Designing a nanobody against a snake cystatin

The site on this cystatin from Colubroidea poses a problem of mixed chemistry. A helix sets charged side chains beside nonpolar ones, and a neighboring loop is rich in proline. A binder must cover the greasy surfaces without leaving buried charges unpaired.

Target sequence: IPGGLSPRDVTDPDVQEAAAFAVEKYNAGSKNDYYFKERRVVEAQSQVVSGVKYYLMMELLKTTCKKTVGRPKGYQEIQNCNLPPENQQEEITCRFEVWSRPWLPSTSLTK

Starting nanobody: EVQLVESGGGVVQPGGSLRLSCVASRIISPLFRRAWYRQTPGNQRDWLATIQIFMEPTYADSVKGRFTVSRDNAKNTVYLQMNSLRPEDTALYYCRDRVQDYWGQGTLVTVSS

The two are predicted to dock like this:
């Protein structure tokens, strides 16, 4: 079957870049009052299309950083946020599709 | 609301240099998700360069080797250094926030002899 998914090493720089984008976009679209940061990329796959699509399974953790209107945090700031005590931590697992086409005015994220 | 503000445009002779700046007008925004575009009248915006977190910046073939993106985290500013400018580089230059899909108003660069 042509066009199959290619497994990716989660430490590859382009996979890490896609994961960082997914975290930023997730928080930008989330109605939660607090930022969620990346715990880890569980699994990564890619597909060469017009550009590259990344398929990521990621674990995220709710942080103690509260969102403020008009002052969005980027990935590096989000990752520096403190976590609550271990017995109060909230973890979620999300699947992301990141379509990287840098020549276009937008980049896509699917939940 | 975050607004991106481009500056540093102007009139320059062929072979000259300019440095454009892109800063959030009201608050700090993520510096690593900025991209530069340019637009001539009657045309779509052309992608030029993207600054990234874990990868080296990427460039369109038309500007590779002549333009360089960089960041100054202390000033919350992303730069586009443009060298060896040509008349075809004349355009309105835009900075874009790739997460929120927000654009600035642009800064005009004119390269003429």
């Amino acid at each position: 079957i042509p066009g199959g998914l290619s497994p990716r090493d989660v430490t590859d720089p382009d996979v890490q870049e896609a994961a960082a984008f997914a975290v930023e976009k997730y928080n930008a679209g989330s109605k939660n009052d607090y930022y969620f940061k990346e715990r880890r990329v569980v699994e990564a796959q890619s597909q060469v299309v017009s550009g590259v699509k990344y398929y990521l399974m990621m674990e995220l953790l709710k942080t103690t950083c509260k969102k403020t209107v008009g002052r969005p945090k980027g990935y590096q700031e989000i990752q520096n946020c403190n976590l609550p005590p271990e017995n109060q931590q909230e973890e979620i697992t999300c699947r992301f599709e990141v379509w990287s086409r840098p020549w276009l005015p937008s980049t896509s994220l699917t939940k | 609301e975050v607004q991106l503000v481009e500056s540093g445009g102007g009139v320059v002779q062929p072979g000259g240099s300019l440095r454009l700046s892109c800063v959030a007008s009201r608050i700090i925004s993520p510096l690593f998700r900025r991209a530069w575009y340019r637009q001539t009248p009657g045309n779509q915006r052309d992608w030029l360069a993207t600054i990234q977190i874990f990868m080296e910046p990427t460039y369109a073939d038309s500007v590779k080797g002549r333009f360089t993106v960089s960041r100054d985290n202390a000033k919350n500013t992303v730069y586009l250094q443009m060298n060896s400018l040509r008349p075809e580089d004349t355009a309105l230059y835009y900075c874009r926030d790739r997460v929120q899909d927000y654009w600035g108003q642009g800064t005009l660069v004119t390269v003429s002899s």

All structures and binding effects here are model predictions, not experimental findings. Numbering is sequential along each chain and follows no antibody scheme. Every edit is to the binder, and each mutant is built on and compared with the incumbent, the best design so far.

Mutant 1. Arg98→Met replaces a CDR3 residue that hydrogen-bonds to target Thr107. Model output for this edit is greatly improved binding, and the mutant becomes the incumbent. Met98 lies against target Leu104 and Pro105, while binder Arg33 loses its salt bridge to target Glu17. A flexible, uncharged chain probably suits this nonpolar stretch of loop better than arginine does.

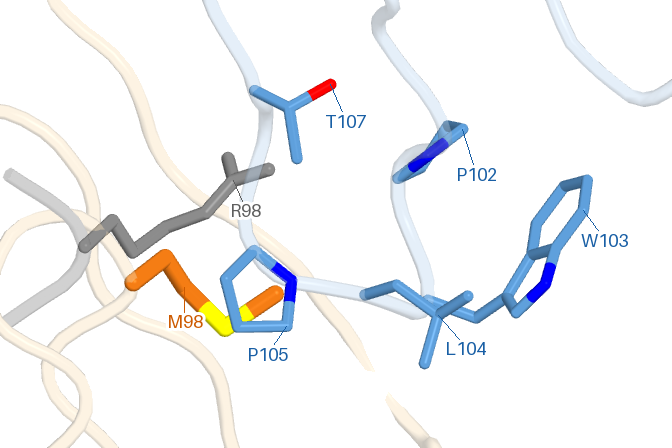
Arg98→Met beside target Leu104, Pro105 and Thr107, with the old side chain gray, the new one orange and target residues blue. In every panel, a dashed line is a polar contact in that particular model; some don't hold up in repeat predictions, and the text doesn't count them.

Mutant 2. Pro30→Ser, Arg33→Tyr and Arg34→Thr alter CDR1, and Phe54→Leu alters CDR2. Pro30 rests on target Arg71 and Glu77, Arg33 grazes target Ser106, Arg34 has no steady partner, and Phe54 covers target Pro13, Gln16, Glu17 and Tyr75. Following these edits, the complex shows improved predicted binding, and all four are kept. In a shifted pose, Tyr33 meets target Phe21, and Leu54 trades target Pro13 for Ala20 and Gln76. Better nonpolar packing may explain the gain, though no edit is isolated.

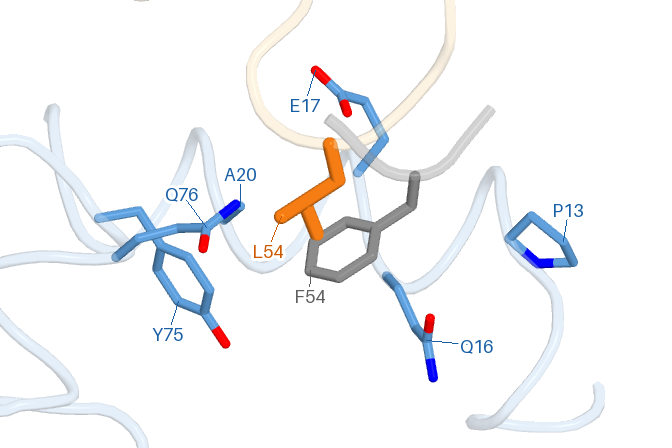
Phe54→Leu among target Pro13, Gln16, Glu17, Ala20, Tyr75 and Gln76.

Mutant 3. The edits are Ser29→Thr, Tyr33→His and Val99→Leu. Ser29 brushes target Arg71 and Pro72, Tyr33 touches target Phe21, and Val99 in CDR3 sits on target Glu24 and Lys25. With these edits, predicted affinity stays about where it was, so the incumbent stands. His33 keeps target Phe21 and Leu99 now reaches it too. These similar side chains apparently do much the same work.

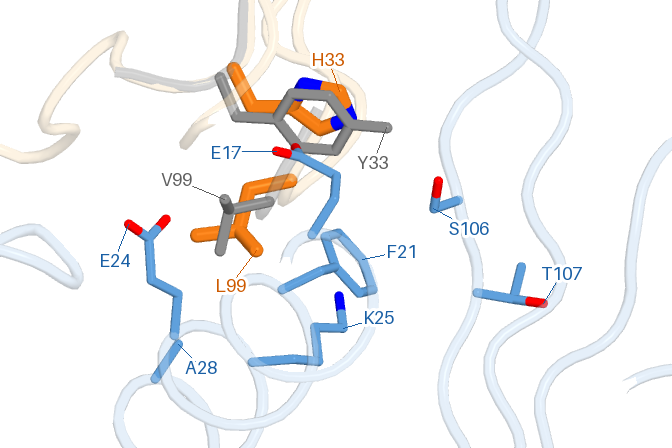
Val99→Leu and Tyr33→His near target Phe21, Glu24 and Lys25.

Mutant 4. Phe32→Tyr, Leu54→Ala and Gln100→Asn come together. Phe32 contacts target Arg71, Gly74 and Glu77, Leu54 nestles between the target's helix and Tyr75, and Gln100 touches target Ala28. Model output is severely impaired binding, and the edits are dropped. The pose shifts and Tyr32 hydrogen-bonds to target Glu77, but Ala54 retains only a backbone bond and Asn100 scarcely reaches its partner. The packing lost at position 54 is a plausible cause.

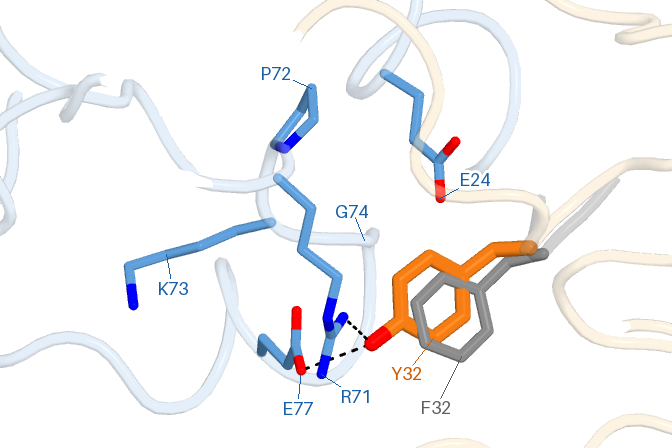
Phe32→Tyr near target Arg71, Gly74 and Glu77.

Mutant 5. Gln100→Tyr enlarges the residue touching target Ala28. Following this edit, the modelled complex shows essentially unchanged binding, and Gln100 stays. The ring keeps target Ala28 and adds Pro72, which suggests that extra contact here is worth little.

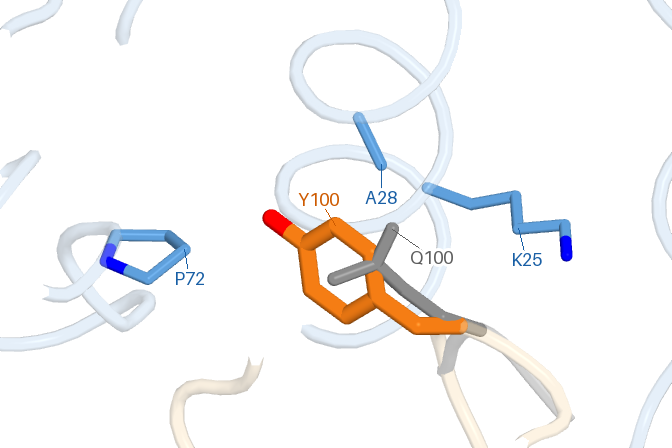
Gln100→Tyr near target Ala28 and Pro72.

Mutant 6. The edits are Ser29→Asp, Leu54→Gly, Arg96→Phe and Val99→Tyr. Ser29 skims target Arg71 and Pro72, Leu54 and Val99 lie against the target helix, and Arg96 rests on target Pro105 and bonds to its backbone. With these edits, predicted affinity falls steeply, and none is kept. No reliable pose emerges. Glycine removes the side chain at 54 and phenylalanine cannot make arginine's hydrogen bond, so either could contribute.

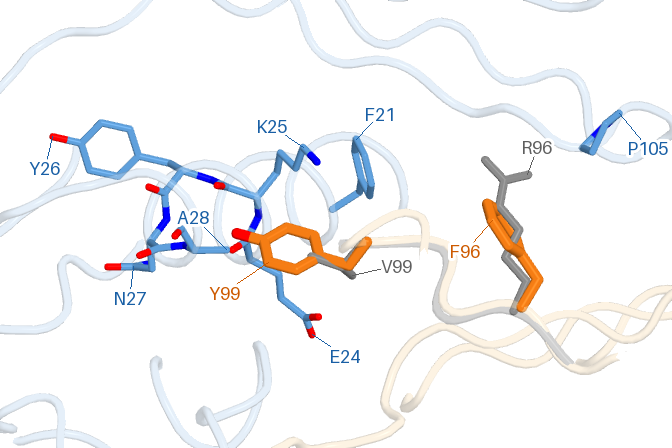
Val99→Tyr and Arg96→Phe, laid onto the incumbent's pose, near target Glu24, Lys25 and Pro105.

Mutant 7. Gln52→Tyr and Glu56→Arg in CDR2 accompany Val99→Phe. Gln52 touches target Glu17, Glu56 has no steady contact, and Val99 sits on target Glu24 and Lys25. Model output is improved binding, making this the incumbent. As the pose shifts, Tyr52 stays on target Glu17, Arg56 forms a salt bridge with target Asp14, and Phe99 extends to target Phe21 and Ala28. Binder Tyr33 also gains hydrogen bonds to target Ser106. Charge matching and broader helix coverage may both help.

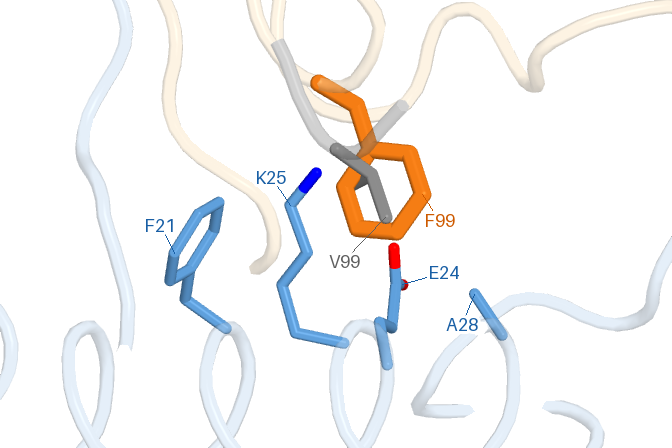
Val99→Phe against target Phe21, Glu24, Lys25 and Ala28.

Mutant 8. The edits are Ile27→Val, Ser30→Lys, Tyr52→Phe and Phe99→Ser. Ile27 and Ser30 lack steady partners, Tyr52 touches target Glu17, and Phe99 spans target Phe21 to Ala28. Following these edits, the complex shows badly impaired predicted binding, and the incumbent remains. The model cannot place the binder with confidence. Serine is probably too small and polar to replace the ring at 99, although other edits may share the blame.

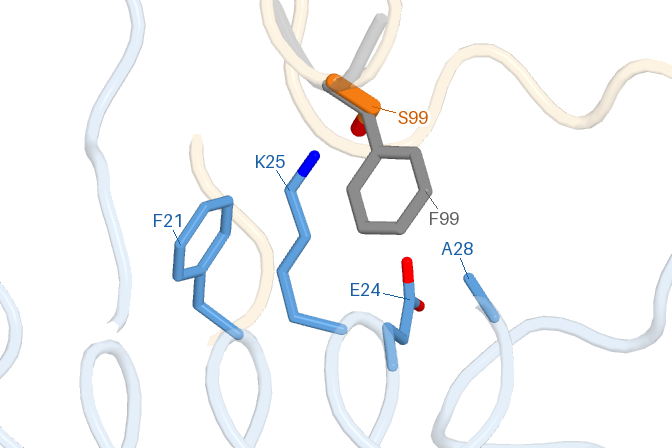
Phe99→Ser, laid onto the incumbent's pose, near target Phe21, Glu24, Lys25 and Ala28.

Mutant 9. Phe32→Tyr, Tyr52→Thr and Met98→Asp alter residues touching, respectively, target Gly74, Glu17 and the Leu104–Pro105 pair. With these edits, predicted affinity falls sharply, and all are discarded. There is no trustworthy pose to inspect. A carboxylate against a nonpolar loop would be costly to strip of water, making Asp98 one suspect.

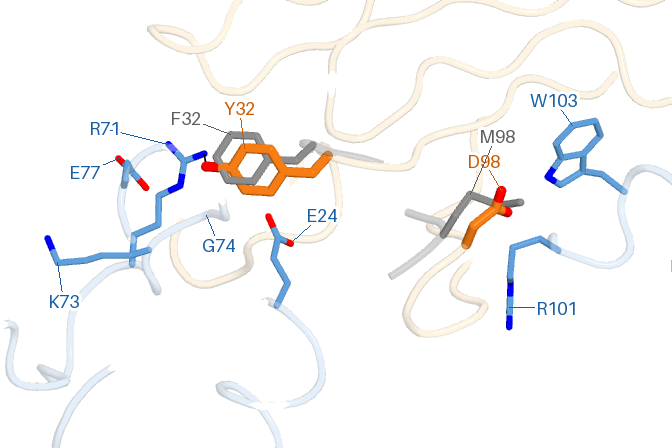
Phe32→Tyr and Met98→Asp, with target Arg71, Gly74, Glu77 and Trp103.

Mutant 10. The edits are Met55→Gly, Met98→Leu and Asp101→Glu. Met55 makes a backbone hydrogen bond to target Glu17, Met98 covers target Leu104 and Pro105, and Asp101 also touches that proline. Model output is strongly impaired binding, so nothing carries forward. Gly55 and Glu101 preserve their contacts, while Leu98 loses target Leu104. That seems too little to explain the whole drop, and glycine may also loosen CDR2.

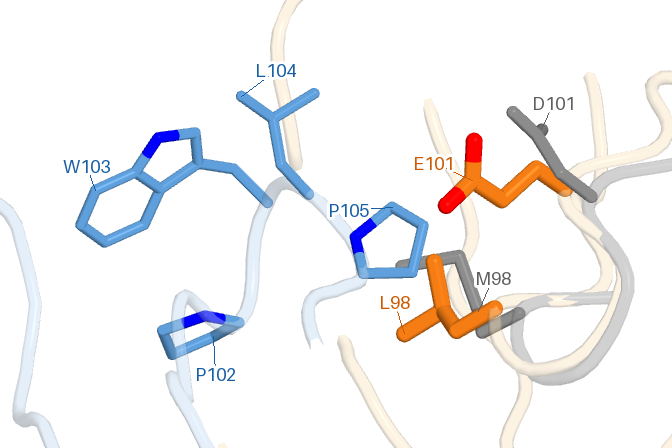
Met98→Leu and Asp101→Glu near target Leu104 and Pro105.

Mutant 11. Ile27→Val, Phe32→Asn and Thr58→Tyr come together. Ile27 has no steady contact, Phe32 touches target Gly74, and Thr58 in CDR2 touches target Pro102. Following these edits, the complex shows improved predicted binding and becomes the incumbent. Val27 meets target Arg71, Asn32 hydrogen-bonds to target Glu24, and Tyr58 bonds to target Asp14 while keeping Pro102. Offering donors to two carboxylates is a likely benefit, though the credit cannot be divided.

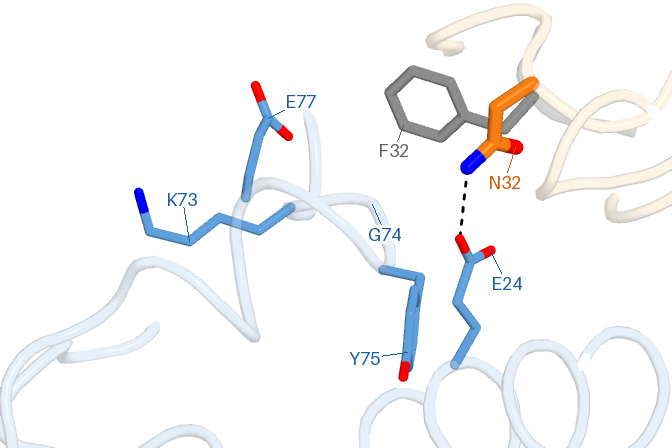
Phe32→Asn near target Glu24 and Gly74.

Mutant 12. The edits are Val27→Ile, Ile28→His and Met98→Leu. Val27 rests on target Arg71, Ile28 grazes target Arg71 and Pro72, and Met98 covers target Leu104 and Pro105. With these edits, predicted affinity falls a long way, and the incumbent holds. Leu98 keeps both partners, but Ile27 loses its contact, and binder Asn32 and Tyr33 lose their hydrogen bonds to target Glu24 and Ser106. The cost may therefore be indirect.

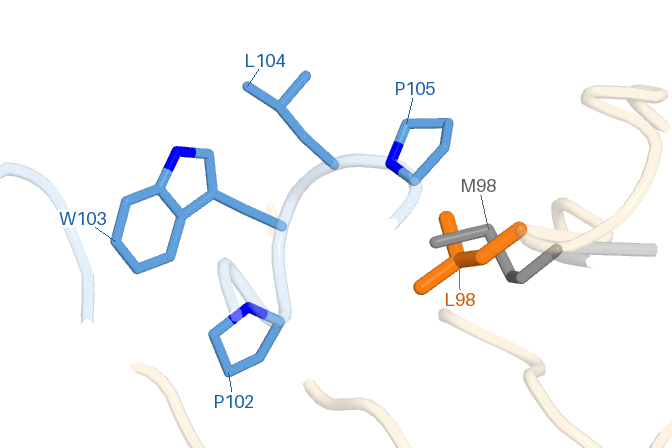
Met98→Leu beside target Leu104 and Pro105.

Mutant 13. Ser29→Gly joins Thr50→Ser, Leu54→Tyr and Arg56→Asn. Ser29 brushes target Arg71, Thr50 bonds to the backbone of target Pro102, Leu54 fits between the target's helix and Tyr75, and Arg56 pairs with target Asp14. Model output is greatly impaired binding, and the edits are rejected. No dependable pose results. Asparagine cannot form the salt bridge, and tyrosine may fit poorly at 54.

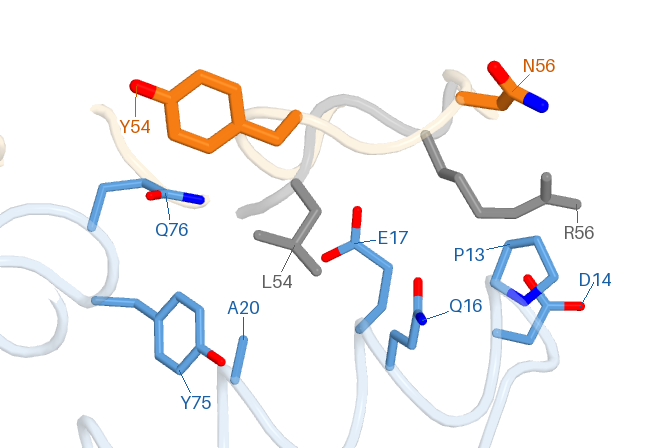
Leu54→Tyr and Arg56→Asn, laid onto the incumbent's pose, near target Asp14, Glu17 and Tyr75.

Mutant 14. Val27→Ile, Ile28→His and Ser29→Leu alter CDR1, where Val27 rests on target Arg71 and the other two only graze it. Following these edits, the modelled complex shows about the same binding, and the incumbent is retained. Ile27 makes a backbone hydrogen bond to that arginine, while His28 and Leu29 remain marginal. This edge seems tolerant, pointing toward Leu98 as the liability in mutant 12.

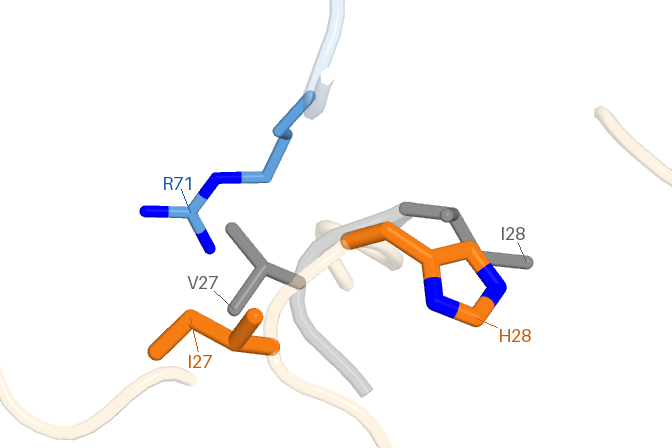
Ile28→His and Val27→Ile beside target Arg71.

Mutant 15. The edits are Val27→Asp, Arg56→Asn, Tyr58→Ser and Phe99→Glu. Val27 touches target Arg71, Arg56 and Tyr58 both engage target Asp14, and Phe99 lies along the target helix. With these edits, predicted affinity falls heavily, and none survives. The binder's placement becomes uncertain. Plausibly, removing both partners of target Asp14 compounds the cost of putting an acid beside target Phe21 and Glu24.

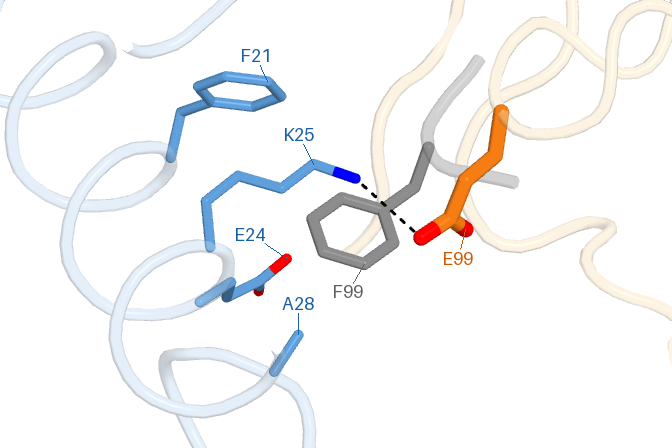
Phe99→Glu near target Phe21, Glu24, Lys25 and Ala28.

Mutant 16. Met98→Leu alone changes the residue covering target Leu104 and Pro105. Model output is impaired binding, so Met98 stays. Leucine keeps both contacts, yet binder Tyr33 loses its hold on target Ser106, as in mutant 12. The branched chain may seat the loop differently, suggesting that shape matters here as well as hydrophobicity.

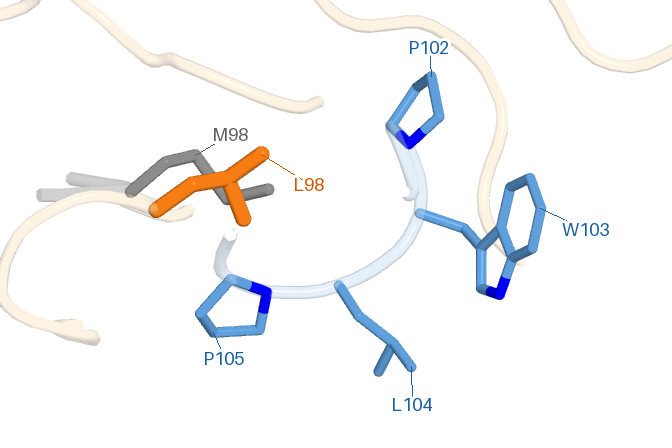
Met98→Leu next to target Pro102, Trp103, Leu104 and Pro105.

Mutant 17. Ile28→His alone replaces a residue that skims target Arg71 and Pro72. Following this edit, the complex shows essentially unchanged predicted binding, and Ile28 stays. Histidine is equally peripheral, which probably explains the indifference.

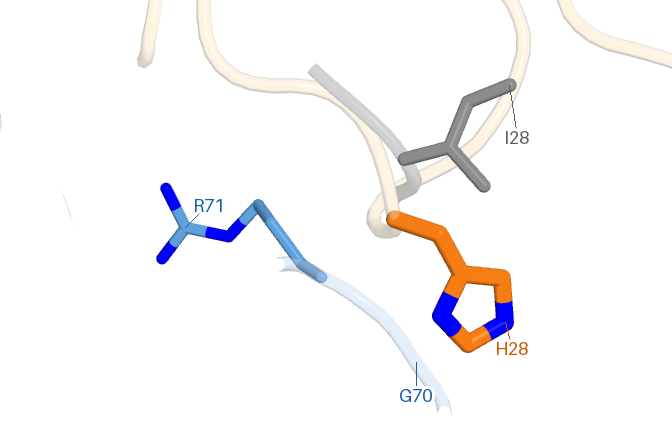
Ile28→His near target Gly70 and Arg71.

The best design overall is mutant 11, which carries the edits of mutants 1, 2 and 7 along with its own. It is predicted to bind far better than the start, with a confidently modelled interface.

Final nanobody: EVQLVESGGGVVQPGGSLRLSCVASRVISSLNYTAWYRQTPGNQRDWLATIYILMRPYYADSVKGRFTVSRDNAKNTVYLQMNSLRPEDTALYYCRDMFQDYWGQGTLVTVSS

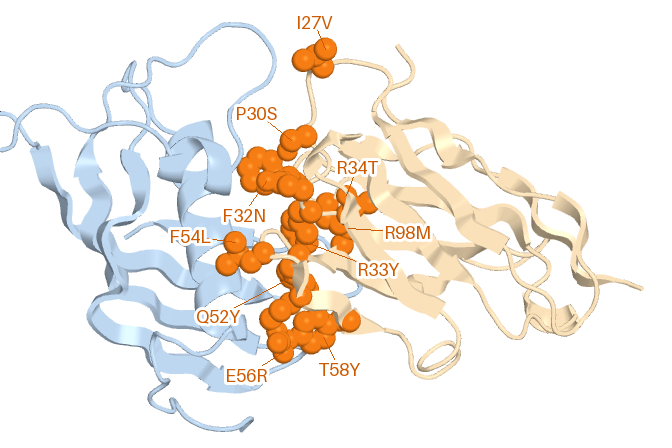
The final complex, with the target pale blue, the binder pale orange and side chains that differ from the start as orange spheres.

The predictions favor a binder that grips both the helix and the proline-rich loop. On the loop, the clearest preference is for methionine at binder position 98, against target Leu104 and Pro105, where it outperforms both arginine and leucine. Binder Tyr37, Trp47 and Thr50 hydrogen-bond to the loop's backbone, and Arg96 rests on target Pro105.

On the helix, the evidence comes from combined edits. It favors a medium nonpolar side chain at binder 54 and an aromatic ring at 99, with Tyr33 linking target Phe21 and Ser106. The target's acids are best met with donors or positive charge: binder Arg56 and Tyr58 for Asp14, Asn32 for Glu24, and the backbone of binder residues 53 to 56 for Glu17.

Binder positions 28, 29 and 100 appear to offer little gain. The changes to avoid, though tested only alongside others, are shrinking 54, placing serine or an acid at 99, placing an acid at 98, and giving up the positive charge at 56.